The target was a PD-(D/E)XK nuclease family protein from Liberibacter, possibly a single domain of it.

Target sequence: MFYKKHILVSGRIDQISISQKNIFIFEYKTHHHVPEEIECIPSSHIAQLSIYEKILKDSYPDKSLTCLLIYVSQPKIFIIPQDKLNKAFAEIETTIS

Starting binder sequence: SSEYDELIKELLDELAEALAKFDDYDENDPDSIKRLIRILKRVFRRAIIRFARSADYSDEEREKLEEKAENLVVIVASPQ

The two are predicted to dock like this:
């Protein structure tokens, strides 16, 4: 059930948790500058998660996805809202046409 | 940094295992979100305690690590 793997031809996911209805994607960051709020998270970190989510959604279209961004230094965990992930991926699509 | 590499591995393994059992998670249910936060805090603390016991840390170092886990902040934004 629990599955640790590199989902990797072009990207790396630190860890995922897969159940029948849900996938949780974990991404951790080690640097000591920790955003105070979701709006302060660097756009590159959100973009990275949006790509991972797209890859998994293509493989598991029936499962719900939730992204957790873990800043280990404080510590702090953000549960990233889906609208923020969708917006970030749309911006990536625009760039690569 | 590297001082947390083994702790981070233990944390992620425990989180993935615990959340795989949380198949009825519903991001639109506030009680479900509270359960998720409770799981995150519990797993974080347990992983740190297990790691600290398996490593050659002093009692003072273990206490600092455990305090760090208890100070975990989980941030959720409301969907718009």
């Amino acid at each position: 059930m629990f599955y640790k793997k590199h989902i990797l031809v072009s990207g790396r996911i630190d860890q995922i948790s897969i159940s029948q209805k849900n996938i949780f994607i974990f991404e951790y960051k080690t640097h000591h500058h920790v955003p105070e709020e979701i709006e302060c998270i660097p756009s590159s970190h959100i973009a990275q998660l949006s790509i991972y989510e797209k890859i998994l959604k293509d493989s598991y279209p029936d499962k719900s996805l939730t992204c957790l961004l873990i800043y280990v230094s404080q510590p702090k965990i953000f549960i990233i809202p889906q609208d923020k992930l969708n917006k970030a991926f749309a911006e990536i699509e625009t760039t690569i046409s | 940094s590297s001082e947390y590499d083994e702790l981070i591995k233990e944390l992620l393994d425990e989180l993935a295992e615990a959340l795989a059992k949380f198949d009825d998670y519903d991001e639109n249910d506030p009680d479900s979100i509270k359960r998720l936060i409770r799981i995150l805090k519990r797993v974080f603390r347990r992983a740190i305690i297990r790691f600290a016991r398996s490593a050659d840390y002093s009692d003072e170092e273990r206490e600092k690590l455990e305090e760090k886990a208890e100070n975990l902040v989980v941030i959720v934004a409301s969907p718009q």

All structures and binding effects described here were computed, not measured.

## Mutant 1: Y25N

Binder loop residue Tyr25 lay against target Asn22, Phe24 and Thr66, and its backbone hydrogen-bonded to Asn22. Introducing Y25N was predicted to lower binding sharply, so the starting design remained the parent sequence. The mutant could not be placed reliably on the target, perhaps because asparagine cannot replace the ring's broad packing surface.

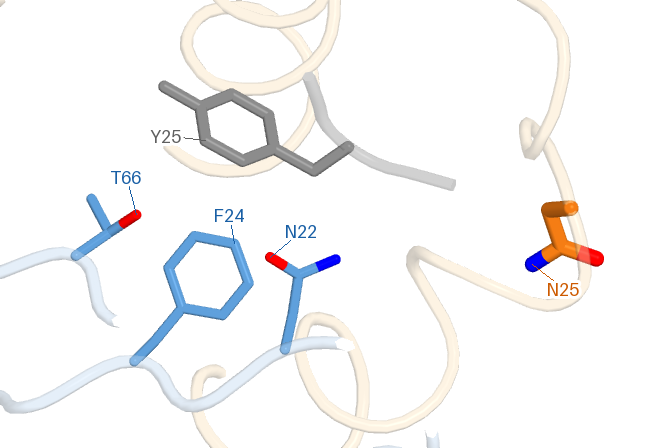
Y25N laid onto the parent's pose near target Asn22, Phe24 and Thr66, with the old side chain gray, the new one orange and target residues blue. The close-ups each come from a single predicted structure, whose polar contacts are dashed; the text counts only contacts that most of the models share.

## Mutant 2: Y25K

Y25K replaced the same ring beside target Phe24 with a flexible, charged chain. The variant was predicted to be strongly affinity-lowering and was dropped. Lys25 only grazed target Lys21. Binder Phe22 picked up contacts with target Asn22 and Phe24, but apparently could not stand in for the tyrosine.

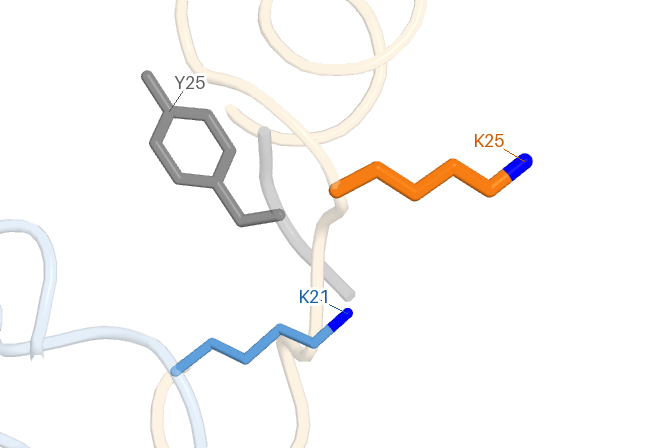
Y25K near target Lys21, with the parent laid onto the new pose.

## Mutant 3: Y25D and F44I

These edits replaced binder Tyr25 and Phe44, a second-helix residue touching target Pro75. The result was a large decline in predicted binding, and neither was kept. Asp25 scarcely reached target Lys21, while Ile44 met target Ile77. Losing the tyrosine could explain the decline, although the edits were not separated.

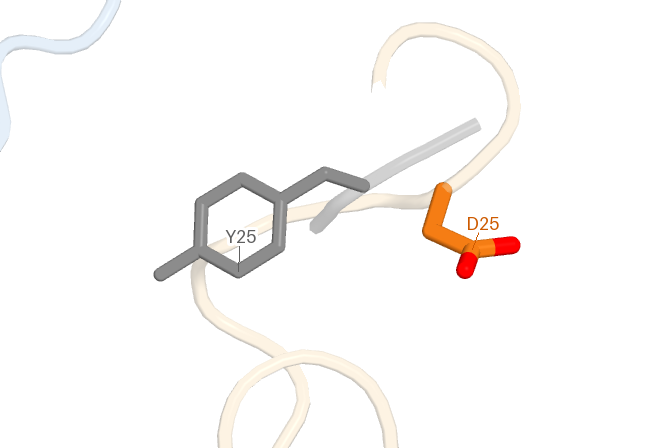
Y25D, with the parent laid onto the new pose.

## Mutant 4: E17R

Glu17, in the binder's first helix, had no stable target contact. Introducing E17R was predicted to leave binding intact, and the parent sequence stood. Arg17 found no steady partner either, which probably explained why reversing the charge mattered little.

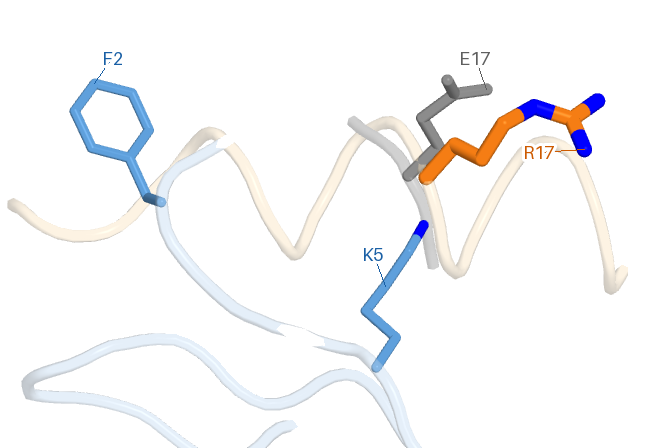
E17R near target Phe2 and Lys5.

## Mutant 5: D13G

Asp13, in the same helix, hydrogen-bonded to target Gln15. Variant D13G was modelled as affinity-preserving and was not adopted. Gly13 merely brushed target Asp14, suggesting that the lost bond had contributed little.

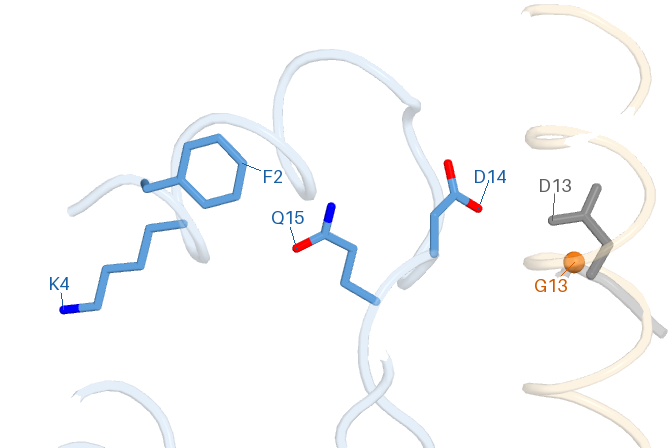
D13G near target Asp14 and Gln15.

## Mutant 6: E27K

Binder loop residue Glu27 made marginal contact with target Leu65. E27K gave an improvement in predicted binding and entered the parent sequence. Lys27 hydrogen-bonded to the Leu65 backbone, and binder Phe44 gained contact with target Ile77. Unlike glutamate, lysine can donate a hydrogen bond to a backbone carbonyl, a likely source of the gain.

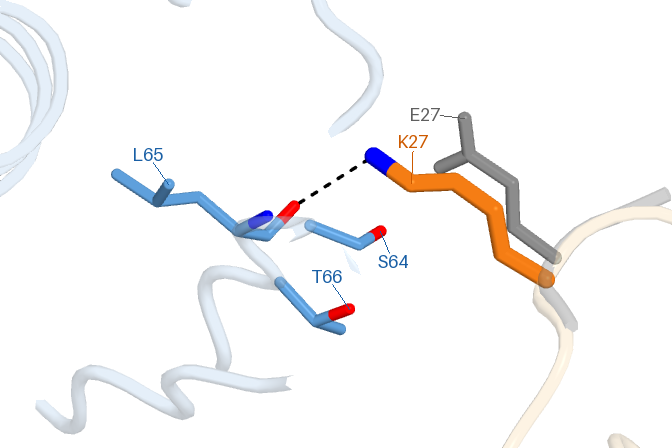
E27K near target Ser64, Leu65 and Thr66.

## Mutant 7: A77P

Ala77, in the loop after the binder's strand, rested on target Pro81. Introducing A77P was predicted to raise binding, and it joined E27K in the parent sequence. Pro77 reached target Ile38 and Ile79 as well as Pro81. Its ring added nonpolar surface and may also have steadied the backbone.

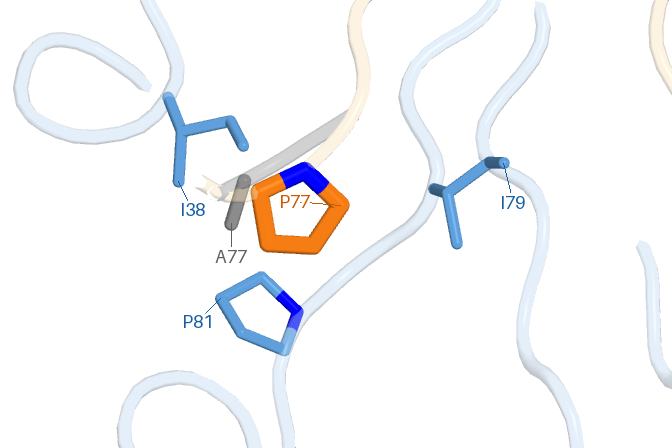
A77P near target Ile38, Ile79 and Pro81.

## Mutant 8: D13H

In the updated parent sequence, binder Asp13 only skimmed target Gln15. Variant D13H was computed to be affinity-preserving and was set aside. His13 made no lasting contact, consistent with a peripheral position.

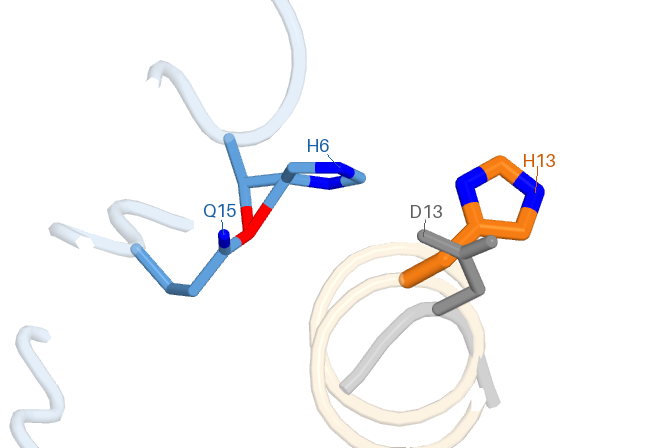
D13H near target His6 and Gln15.

## Mutant 9: A16M and L72F

The backbone of binder Ala16, in the first helix, hydrogen-bonded to target Ser17, while binder loop residue Leu72 touched target Pro75, Lys76 and Ile77. Together, A16M and L72F brought a decline in predicted binding and were dropped. Met16 kept the bond and added packing against Ser17, but Phe72 lost target Lys76, and binder Val74 lost target Ile79. The bulkier ring may have disturbed the adjoining strand, though neither edit was tested alone.

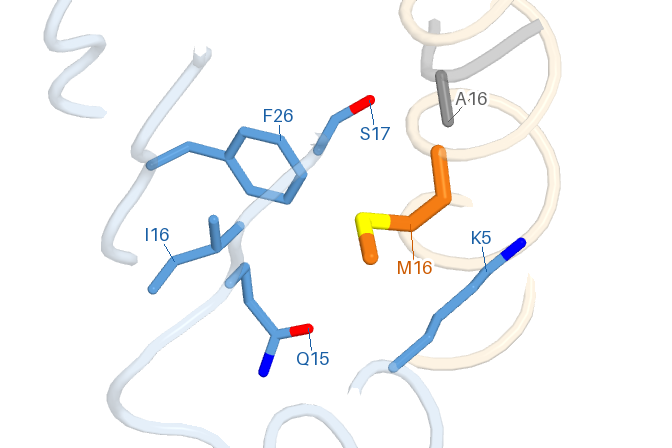
A16M near target Gln15, Ser17 and Phe26.

## Mutant 10: Y4E and L36F

Tyr4, in the binder's first helix, lightly touched target Val72, and Leu36, in its second, lay against target Phe24. Introducing Y4E with L36F was predicted to lower binding, and neither was retained. Glu4 had no steady partner, whereas Phe36 contacted target Phe24, Thr66, Leu68 and Ile79. Crowding by Phe36 or the loss of Tyr4 could have outweighed these added contacts.

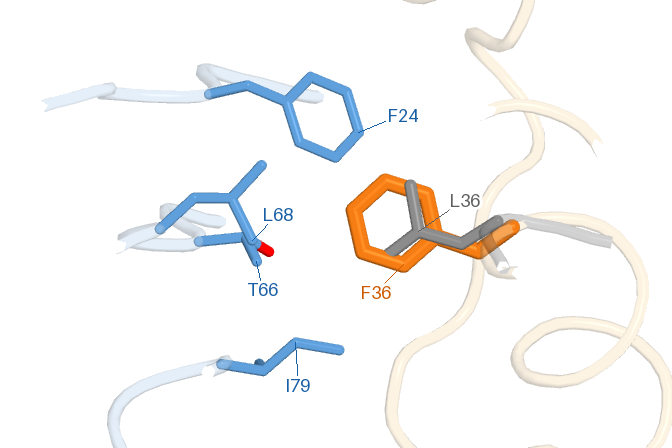
L36F near target Phe24, Thr66, Leu68 and Ile79.

## Mutant 11: D24R

Binder loop residue Asp24 made only glancing contact with target Asn22. Variant D24R was predicted to be affinity-preserving, leaving the parent sequence unchanged. Arg24 was equally marginal, so charge seemed unimportant here.

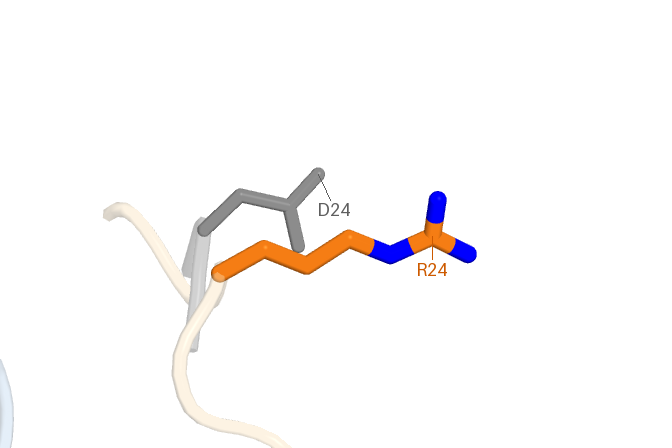
D24R in close-up.

## Mutant 12: A16N and Y25H

Binder Ala16 bonded through its backbone to target Ser17, and binder Tyr25 covered target Asn22, Phe24 and Thr66. Combining A16N and Y25H produced a decline in computed binding, and both were discarded. Asn16 added a side-chain hydrogen bond to Ser17. His25 kept the backbone bond to Asn22 but packed only against Phe24. Its smaller ring may have been an incomplete substitute for tyrosine, although an effect of A16N could not be excluded.

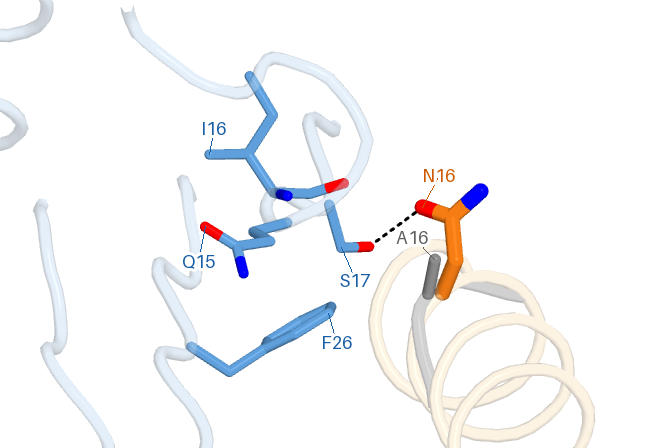
A16N near target Gln15, Ser17 and Phe26.

## Mutant 13: F22Y

Binder loop residue Phe22 grazed target Asn22 and Phe24. Introducing F22Y was expected to leave binding intact, and it was not carried forward. Tyr22 made the same faint contacts, and its hydroxyl apparently found no partner on the target.

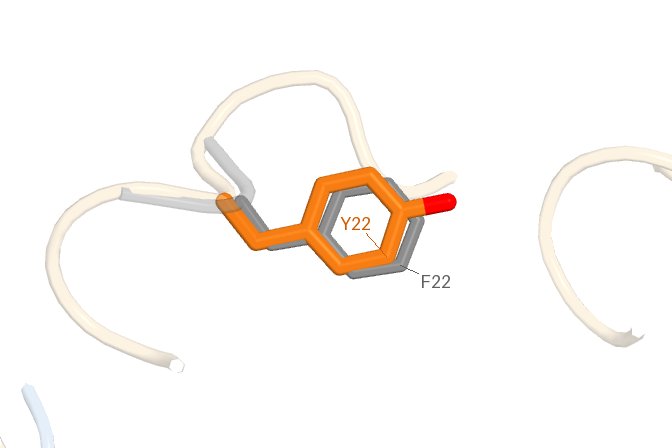
F22Y in close-up.

## Mutant 14: D13Q

D13Q put a longer, neutral side chain in place of binder Asp13, which brushed target Gln15. The variant was modelled as affinity-preserving and was not kept. Gln13 formed no stable contact, again suggesting a tolerant position.

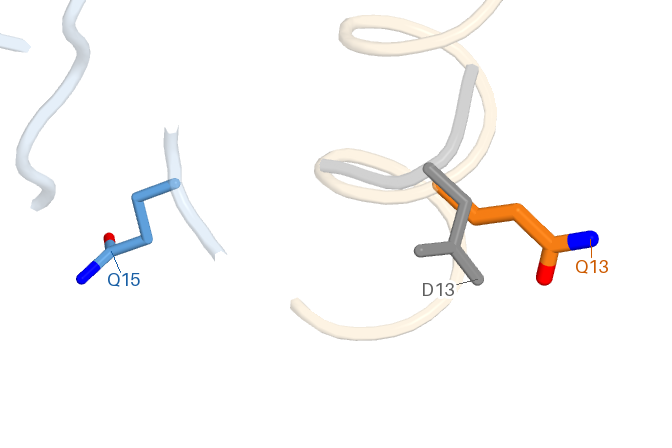
D13Q near target Gln15.

## Mutant 15: V74A

Val74, in the binder's strand, sat against target Ile77 and Ile79. V74A led to a decline in predicted binding, so valine stayed. Ala74 hardly reached Ile77, and binder Lys68 and Leu72 also lost contacts. Valine probably suited the site because its branched side chain both covers nonpolar surface and favors a strand conformation.

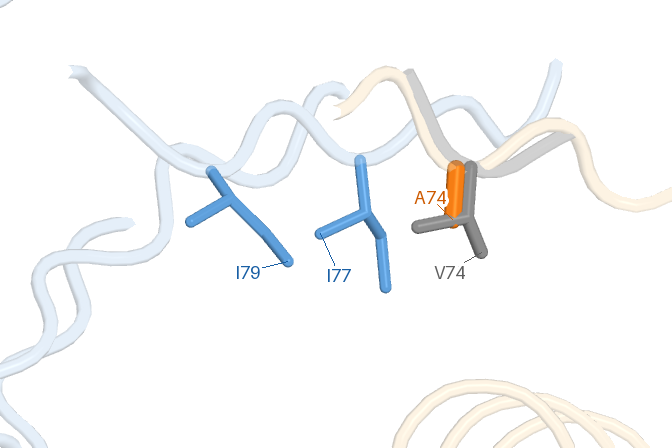
V74A near target Ile77 and Ile79.

## Mutant 16: A16Q

Binder Ala16 engaged target Ser17 through its backbone. Introducing A16Q was predicted to leave binding intact, and the parent sequence was retained. Gln16 kept that bond, packed against Ser17 and hydrogen-bonded to the backbone of target Ile13 and Ile16, while binder Lys68 lost packing with target Gln74 and Pro75. The new bonds may only have repaid the cost of removing water from the amide.

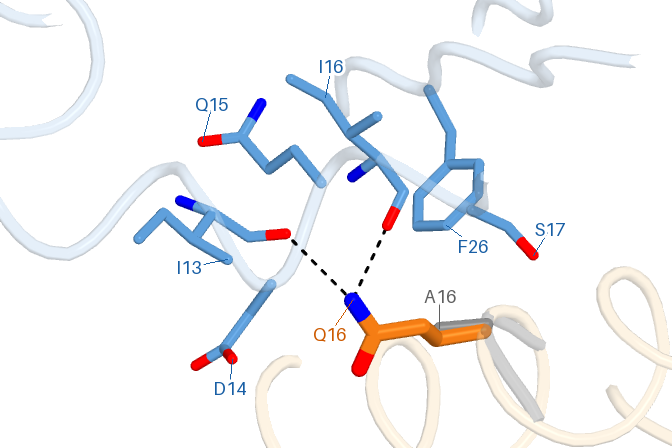
A16Q near target Ile13, Ile16 and Ser17.

## Mutant 17: L36V

L36V shortened binder Leu36, which leaned on target Phe24. The variant was computed to be affinity-lowering and was rejected. Val36 still touched Phe24, but binder Lys68, Leu72 and Pro77 lost contact with target Pro75, Lys76 and Ile38, respectively. Valine's shorter reach and poorer fit to a helix may have shifted how the binder sat.

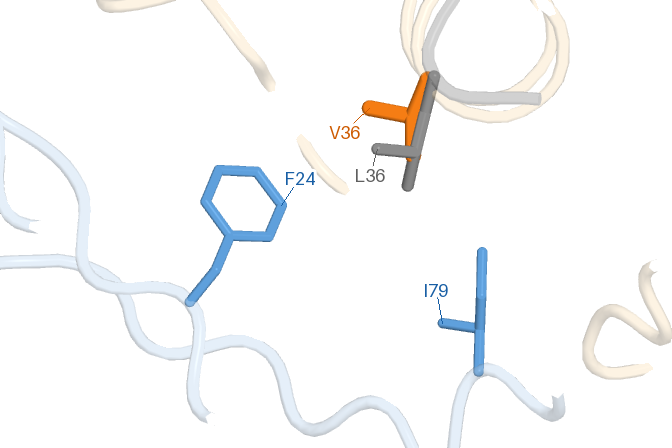
L36V near target Phe24 and Ile79.

## Mutant 18: L12I and K68M

Leu12, in the binder's first helix, contacted target Phe26 and Tyr28. Lys68, in its third, hydrogen-bonded to the backbone of target Ser73 and touched Gln74 and Pro75. L12I with K68M yielded an improvement in predicted binding, and both were kept. Ile12 retained only Tyr28 and Met68 only Pro75, but binder Tyr4 gained target Thr30 and Ser73, and binder Ile8 gained target Val72. The start of the first helix may have settled closer, though neither edit could be credited alone.

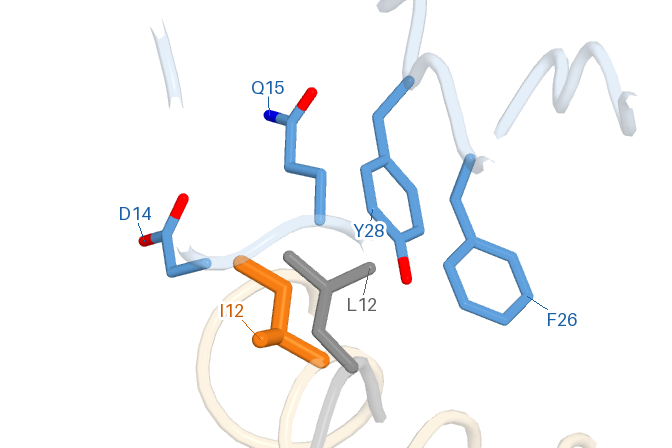
L12I near target Phe26 and Tyr28.

## Final design

The best design carried L12I, E27K, K68M and A77P, and was predicted to bind far better than the starting design.

Final sequence: SSEYDELIKELIDELAEALAKFDDYDKNDPDSIKRLIRILKRVFRRAIIRFARSADYSDEEREKLEEMAENLVVIVPSPQ

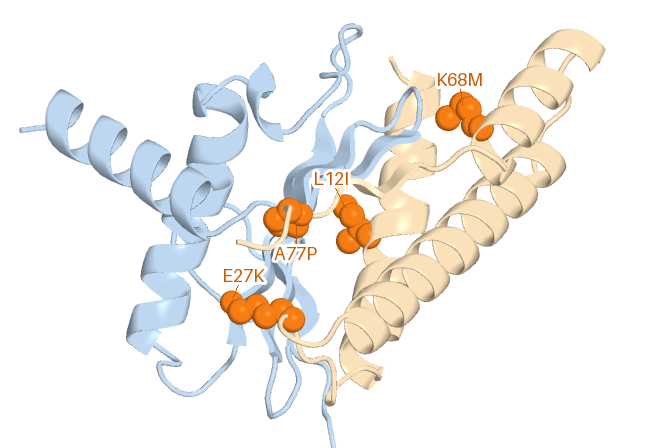
The final complex, with the target pale blue, the binder pale orange and side chains that differ from the start as orange spheres.

## What the target favored

The predictions favored nonpolar coverage of two target surfaces. Target Phe24, Phe26 and Tyr28 were met by binder Ile8, Ile12, Leu15, Leu19, Tyr25 and Leu36. The target stretch from Pro75 to Ile79 paired backbone to backbone with binder Val73 and Ile75, supported by binder Leu40, Phe44, Met68, Leu72 and Val74. Binder Asp23 supplied hydrogen bonds to the target's Ser19 to Asn22 turn, but was never varied.

Within the binder, the predictions favored tyrosine at 25, leucine at 36, branched valine at 74, a hydrogen-bond donor such as lysine at 27, proline at 77, and Ile12 together with Met68. They disfavored small polar or charged residues at 25 most strongly, and also shorter side chains at 36 and 74. Phenylalanine at 36 or 72 fared worse, but was seen only in paired edits. Single edits at 13, 16, 17, 22 and 24 left predicted binding about the same, even when they added hydrogen bonds.